A nanobody against the FAD assembly factor SdhE

The target is SdhE from Gammaproteobacteria: MTSDGRLRWHCRRGMLELDLLLGAFLSQGFDALDEEGRLAFERLLAYPDQVLLEMLMGRMAPADPGIAYVVDQIKGAALPAA

The starting binder is a 121-residue nanobody: DVQLQESGGGSVQAGGSLTLSCTASGLSLPFPFEGWYRQAPGKERELIATILEAGLTAYKDSVQGRFIITRDNTGDNTKSTVTLQMNRLKPEDTAVYYCNTFDRFTDTDTWGQGTRVTVSS

Modelled complex:
Amino acid sequence: MTSDGRLRWHCRRGMLELDLLLGAFLSQGFDALDEEGRLAFERLLAYPDQVLLEMLMGRMAPADPGIAYVVDQIKGAALPAA
Amino acid sequence: DVQLQESGGGSVQAGGSLTLSCTASGLSLPFPFEGWYRQAPGKERELIATILEAGLTAYKDSVQGRFIITRDNTGDNTKSTVTLQMNRLKPEDTAVYYCNTFDRFTDTDTWGQGTRVTVSS
């Protein structure tokens, strides 16, 4: 897996659900993002853990459509492959 | 010592608008994390809008497109005003609205006293 080690460190939040969701996405979906999507993912990581969890659970949405798209991709990657 | 003062609550007919304000003072950093929560009778308090240092915002699905959170700093790093513009209000928006600031370095919240919003049909 080719991932930025700095990015993996920022994905380690110390909250089990967040670490699992973000880790699954880094393994299964991050490389499919284009450059704009990768920048949006980095901006998503600026949200506090509580807000980020609410967004990944589908109870909140970021106003930026690019960040919202990445949230949807992360949520999709949490499902096992069929 | 962070202090929060809420204002702008009141009664309005469905379809109307209200503007809530929260003035934060005693801030040690410019642009702290700030959020609006609400609590309807018999329900848990819920986060409905947030604004980050970089100006990024997020909204609860039930208010997205109708509520707009903005922040205005006066150039004084110890003071911030956060506004929640509430449009196309529905009776379901009736609640006590609270502003909140969170210091992630100390894991501490500061809350306002709350301002009541009543939306009648």
């Amino acid at each position: 897996m080719t991932s930025d080690g700095r990015l993996r460190w920022h994905c380690r939040r110390g909250m089990l659900e967040l670490d699992l969701l973000l880790g699954a996405f880094l393994s299964q979906g991050f490389d499919a993002l284009d450059e704009e999507g990768r920048l949006a993912f980095e901006r998503l990581l600026a949200y506090p853990d509580q807000v980020l969890l609410e967004m990944l659970m589908g109870r909140m949405a970021p106003a930026d459509p690019g960040i919202a798209y990445v949230v949807d991709q992360i949520k999709g990657a949490a499902l096992p492959a069929a | 010592d962070v202090q929060l003062q809420e204002s702008g609550g009141g009664s309005v007919q469905a379809g109307g608008s209200l503007t809530l304000s929260c003035t934060a003072s005693g801030l040690s950093l410019p642009f702290p994390f700030e959020g609006w929560y609400r609590q309807a009778p018999g329900k848990e308090r819920e986060l409905i809008a947030t604004i980050l240092e970089a100006g990024l915002t997020a909204y609860k699905d039930s208010v997205q497109g109708r509520f707009i959170i903005t922040r205005d700093n006066t150039g004084d790093n110890t003071k911030s005003t956060v506004t929640l513009q509430m449009n196309r209000l529905k009776p379901e928006d009736t609640a006590v609205y609270y502003c909140n600031t969170f210091d992630r370095f100390t894991d501490t919240d500061t809350w306002g006293q709350g301002t009541r919003v009543t939306v009648s049909s």

Residues are numbered straight along each chain, not by an antibody scheme. All structures and changes in binding described here come from computation rather than experiment.

The site on SdhE combines helical residues such as R43, A46, V51 and I67, a short strand from M60 to P62, and loop residues including Y47, P48 and A63. The starting binder meets it mainly through CDR2. Binder T50 rests on target V51, binder L52 on target A46, Y47 and P48, and binder L56 on target R43, Y47 and I67, while binder T57 and Y59 supply main-chain hydrogen bonds. Outside that loop, CDR1 residue F33 lies against target P48, and framework L47 against target V51 and M60. Every swap below is in the binder, and each mutant is compared with the parent sequence, the best design up to that point.

1. T57A in CDR2 comes with R104Q in CDR3. Binder T57 makes backbone hydrogen bonds with target Y47 and A63, whereas R104 has no lasting contact. The calculations place the mutant above the starting design, so it becomes the parent sequence. A57 keeps both bonds, which evidently do not need the threonine hydroxyl, and Q104 stays clear of the target. These contacts do not explain the gain, and neither swap can be credited alone.

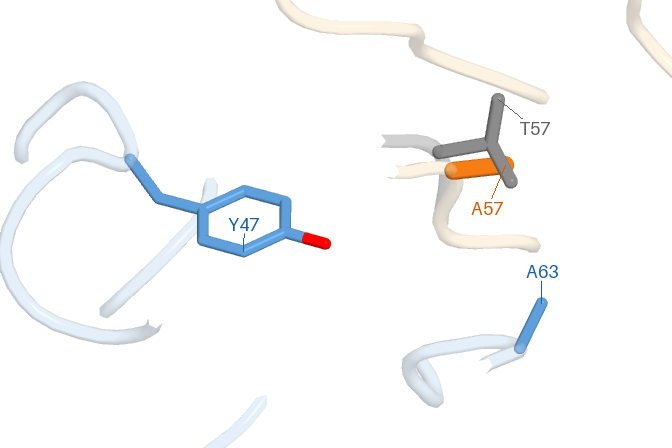
The T57A swap with target Y47 and A63, showing the old side chain in gray, the new one in orange and target residues in blue. Each close-up shows one of several predicted models, with close polar atoms joined by dashes; the discussion ignores those that don't recur across predictions.

2. L52K and L56V alter two CDR2 leucines, the first now lying against target A46 and Y47 and the second against Y47. Predicted binding drops sharply, and the mutant has no reliable placement on SdhE. Lysine brings a charge to a mostly nonpolar patch and valine shortens the reach toward the tyrosine, so either could be responsible.

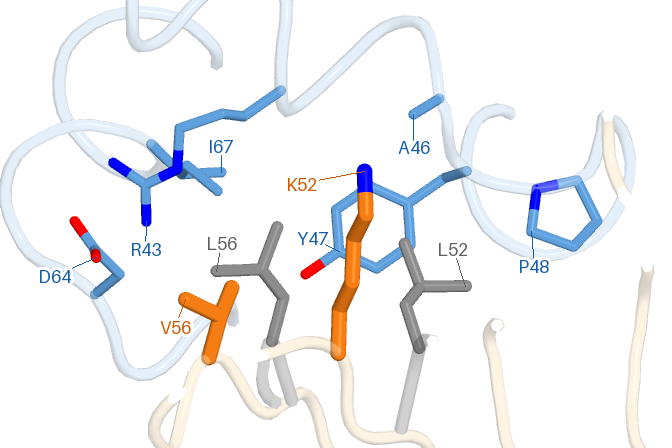
L52K and L56V with nearby target residues, including R43, A46, Y47 and I67.

3. G55D adds a carboxylate to CDR2, at a glycine with no persistent target contact. The calculations indicate that it favors complex formation, and it joins the parent sequence. D55 finds no steady partner in this model, but binder K60 gains a salt bridge to target E54. The benefit may be indirect, perhaps because replacing a flexible glycine restricts the loop.

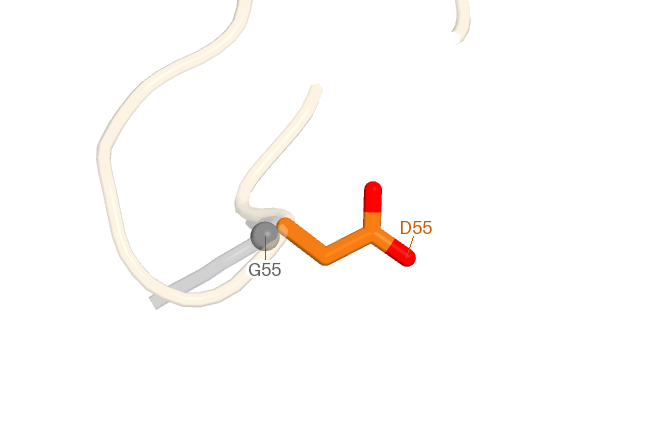
The G55D swap, with no target residue near enough to draw.

4. L52I, A58S and Y59I all fall in CDR2. In the current parent, L52 only grazes target A46, A58 sits against target Y47, and Y59 pairs its backbone with target A61. The mutant is predicted to rank far below the parent, with no dependable docking geometry. Two β-branched side chains and a new hydroxyl could each disturb this stretch, and their effects cannot be separated here.

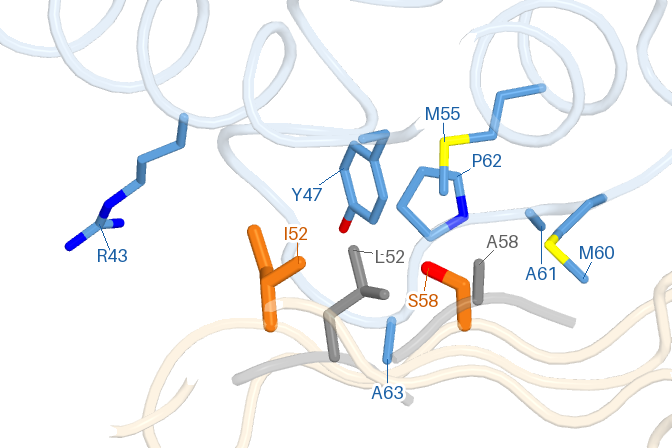
A58S and L52I among target R43, Y47, M55 and M60 to A63.

5. L52R, A57G and Y59H replace the leucine near target A46 and both CDR2 residues that bond to the backbone of target A61 and A63. Modelled binding falls steeply, and the orientation of the binder becomes uncertain. Glycine and histidine can still make main-chain bonds in principle, but a looser backbone or the charge at 52 might keep them from lining up.

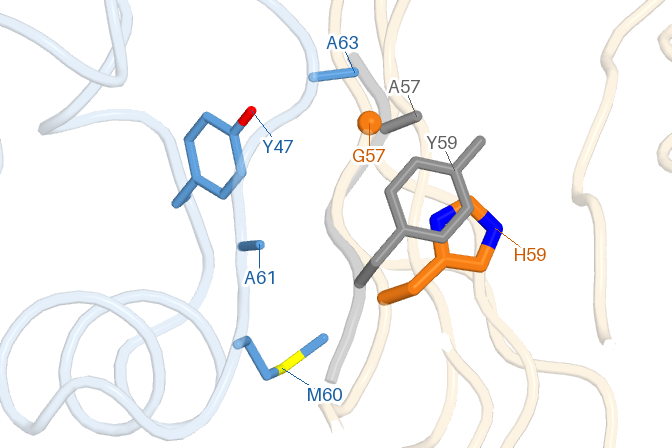
A57G and Y59H beside target Y47, M60, A61 and A63.

6. L52I now appears alone, exchanging the leucine that brushes target A46 for its isomer. The calculations strongly disfavor the resulting complex. Yet I52 contacts both target A46 and Y47, and binder E53 gains a salt bridge to target R43. Meanwhile, binder L56 leaves target Y47 for I67. Branching closer to the backbone probably shifts the loop, and the added contacts apparently do not make up for it.

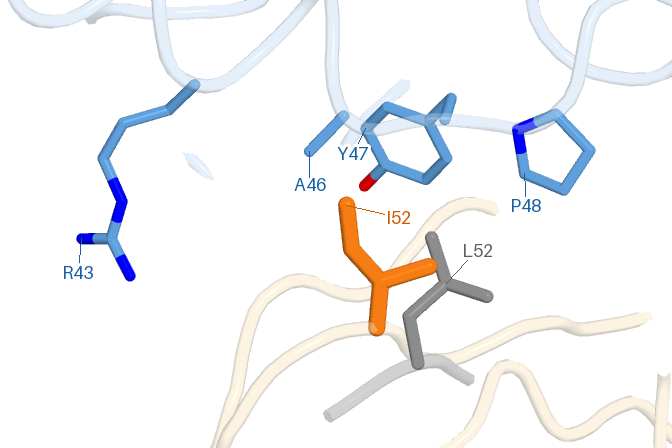
L52I with target R43, A46, Y47 and P48.

7. F102H changes a CDR3 phenylalanine that has no regular contact in the parent. The mutant is computed to lie below the parent sequence. H102 also lacks a partner, and although binder L52 settles onto target A46, binder A57 loses its hydrogen bond to target Y47 and binder D61 no longer rests on target R59. The more polar ring may alter how the binder sits.

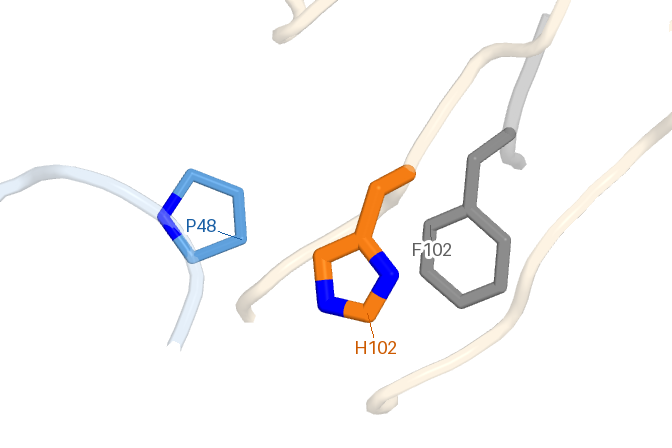
F102H near target P48.

8. S28V replaces a CDR1 serine that makes no sustained contact with SdhE. Expected binding drops a long way. V28 does not engage the target either, and the contacts offer no explanation.

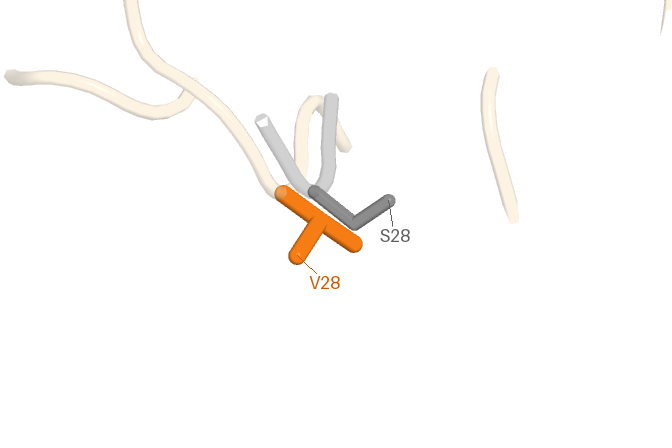
S28V, with the old binder laid onto the new pose and no target residue close enough to show.

9. A58Y puts a large aromatic side chain in CDR2, where alanine's methyl group meets target Y47. The calculations weigh heavily against complex formation and yield no trustworthy arrangement. Position 58 lies between two residues bonded to the target's backbone, so a likely reason is that a ring cannot fit without forcing the chains apart.

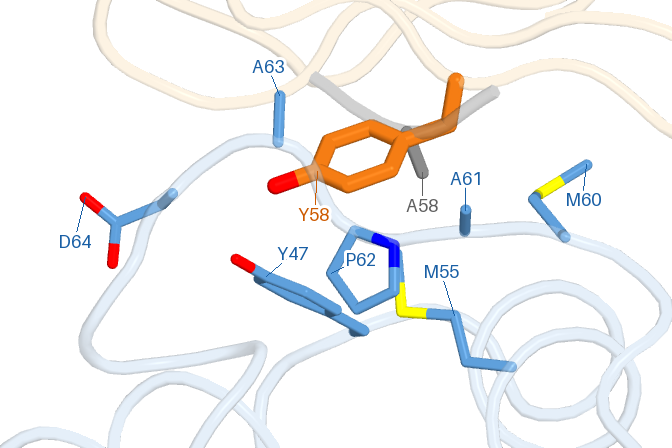
A58Y surrounded by target Y47, M55 and M60 to D64.

10. F33I and Y59D remove two aromatics, the CDR1 ring on target P48 and the CDR2 tyrosine whose backbone bonds to target A61. The prediction puts this mutant well below the parent, without a settled binding mode. Aromatic faces suit proline rings, so losing F33 may matter, but so may a charge at 59.

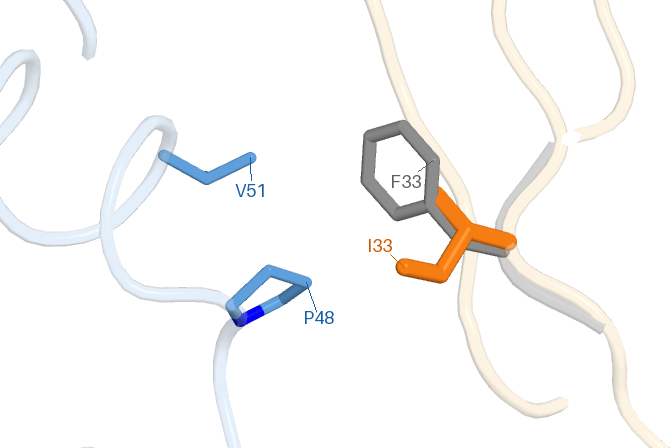
F33I with target P48 and V51, the mutant laid onto the earlier design's pose.

11. L56V and Y59L change the CDR2 residues that touch target Y47 and A61, respectively. Predicted binding declines greatly. L59 keeps the backbone bond, but V56 lies against target D64, and binder A57 loses its bond to target Y47. Binder E53 picks up target R43 and Y47, and binder L47 reaches target V51. As with L52I, the loop seems to trade its hold on Y47 for less useful contacts, though either swap could cause that.

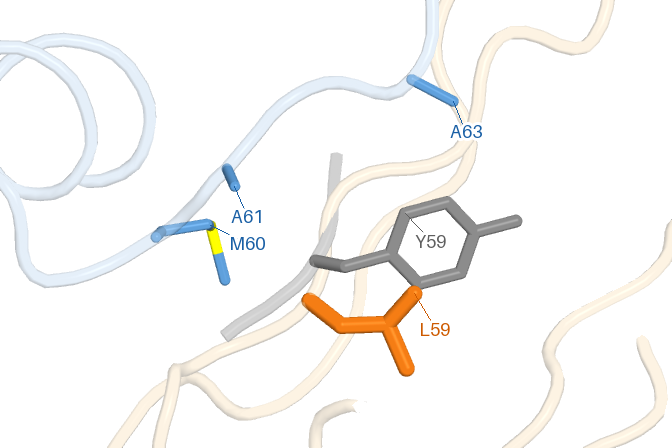
Y59L beside target M60, A61 and A63.

12. F33M and Y59K substitute flexible chains for the CDR1 ring on target P48 and the CDR2 tyrosine paired with target A61. The computed complex is much less favorable, and its geometry is unresolved. Methionine stays nonpolar but has no flat face, while lysine adds a charge, and either change could be costly.

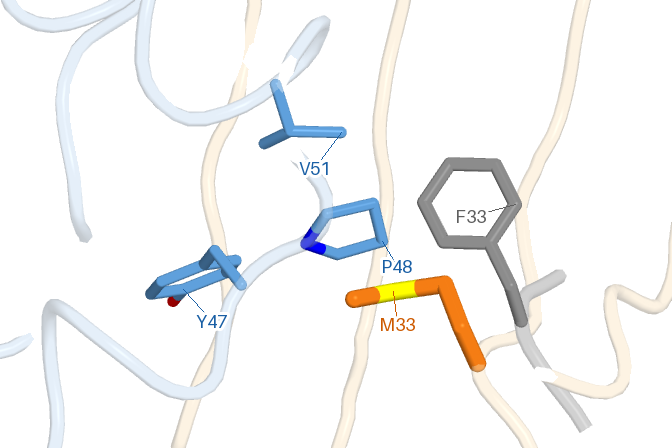
F33M with target Y47, P48 and V51.

13. F33R, A58D and Y59V alter the binder's contacts with target P48, Y47 and A61, in that order. The mutant falls far beneath the parent in the prediction, and no convincing complex emerges. Two charged groups now occupy nonpolar contact positions, where shedding water would probably be expensive.

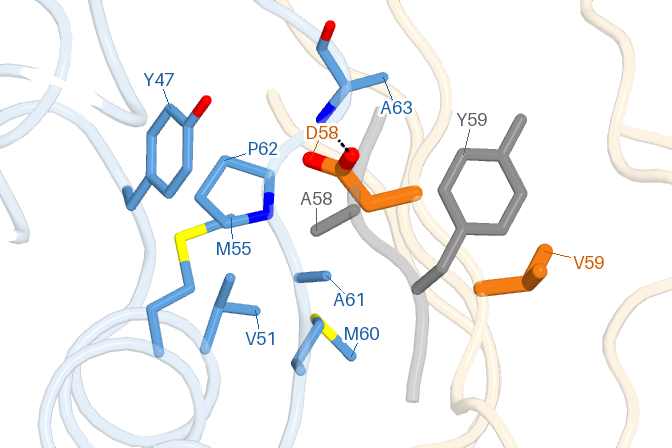
A58D and Y59V amid target Y47, V51, M55 and M60 to A63.

14. L52M and A58E replace the CDR2 leucine at the edge of target A46 and the alanine against target Y47. Modelled binding is much weaker, again without a well-defined position. Glutamate may be too large and polar for 58, although the methionine could also contribute.

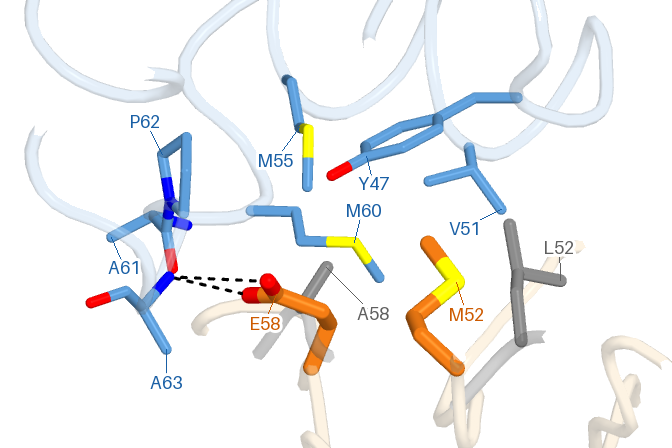
A58E and L52M with target Y47, V51, M55 and M60 to A63.

15. T50A shrinks the CDR2 residue on target V51, while L56F enlarges the one on target Y47. The calculations disfavor the pair. A50 only skims target Y47, V51 and M60, whereas F56 lies against target R43 and I67 and makes a backbone hydrogen bond to Y47. Binder L47 and L52 gain packing, but binder A57 loses its bond to target Y47, and binder D61 loses both its backbone bond and its packing with target R59. That loosening may outweigh the additions.

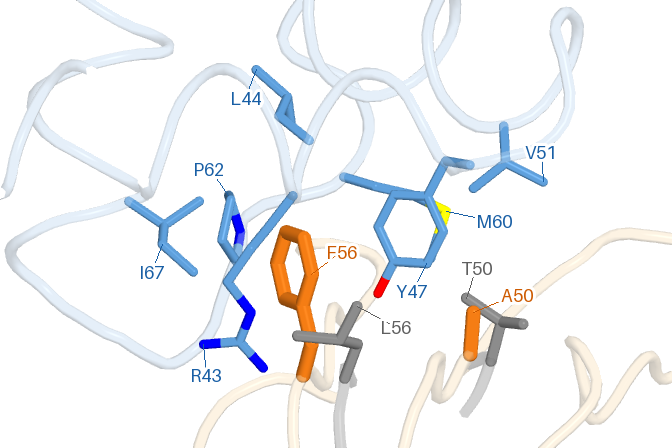
L56F and T50A with target residues including R43, Y47, V51, M60 and I67.

16. S28V and F31I in CDR1 come with F105R in CDR3. None of the three old residues holds a steady contact with SdhE. The prediction places this mutant above the parent, and all three swaps are carried forward. The new side chains also stay off the target, while binder E53 gains a salt bridge to target R43 and binder K60 loses its bridge to target E54. That exchange is no sure explanation, since the E53 bridge also appears in mutants 6 and 11. Because S28V alone fares so poorly, its effect seems to depend on one or both companions.

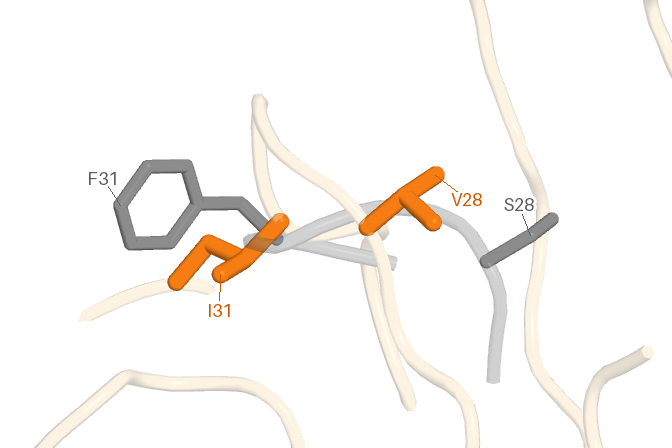
S28V and F31I, with no target residue within drawing distance.

17. Y59N shortens the CDR2 tyrosine, which in this parent bonds to the backbone of target A61 and also rests on target A63. Predicted binding drops. N59 retains the backbone bond but loses the packing on A63. Binder A58 comes away from target Y47, while binder D55 gains contact with target D64. The ring therefore probably helps seat this segment, consistent with the losses in every other mutant that replaces it.

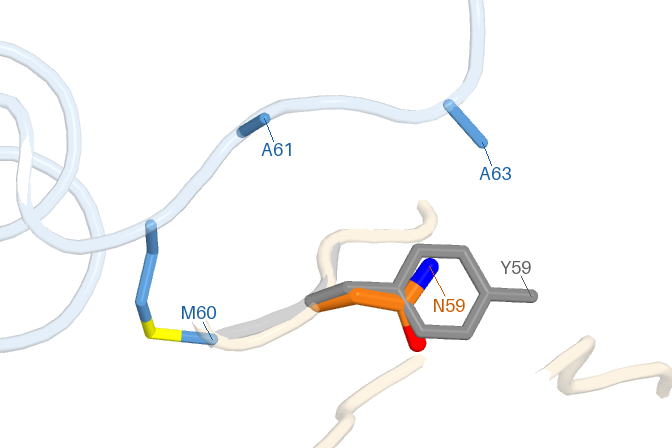
Y59N beside target M60, A61 and A63.

The best design overall is mutant 16, which carries S28V, F31I, G55D, T57A, R104Q and F105R: DVQLQESGGGSVQAGGSLTLSCTASGLVLPIPFEGWYRQAPGKERELIATILEADLAAYKDSVQGRFIITRDNTGDNTKSTVTLQMNRLKPEDTAVYYCNTFDQRTDTDTWGQGTRVTVSS

It is predicted to bind far better than the starting nanobody, although its modelled interface is only moderately certain.

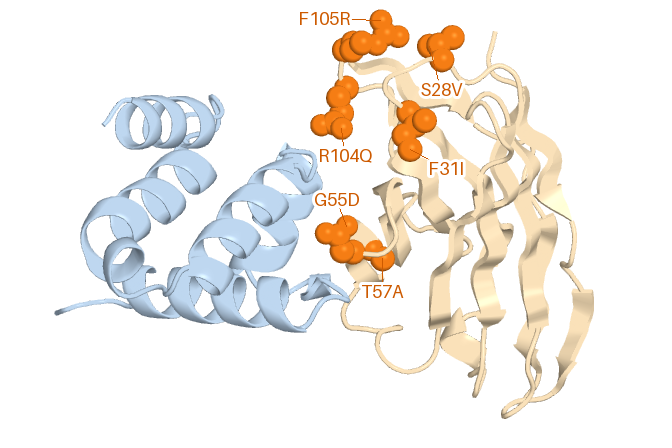
The whole final complex, with the target in pale blue, the binder in pale orange and side chains that differ from the start as orange spheres.

For this face of SdhE, the predictions favor a binder whose backbone runs alongside the target's, with binder A57, Y59 and D61 bonding to target A63, A61 and R59, and with a firm hold on target Y47. Alanine suffices at binder position 57, while 58 appears to need a small nonpolar side chain, 59 an aromatic ring, and 52 leucine in particular. The best model also has binder L56 on target R43 and Y47, binder T50 on target V51, binder L47 on target M60, and binder F33 and F102 around target P48. The case for keeping F33, T50 and L56 rests on combined swaps only. At the rim, acidic binder E53 and D55 both pair with target R43 in the final model.

The predictions argue against bulk at binder position 58, β-branching at 52, histidine at 102 and loss of the ring at 59, and less directly against charges at the nonpolar contacts. They favor preserving the CDR2 fit around target Y47 over adding contacts, and judging swaps away from the interface in combination, since their effects can depend on the rest of the sequence.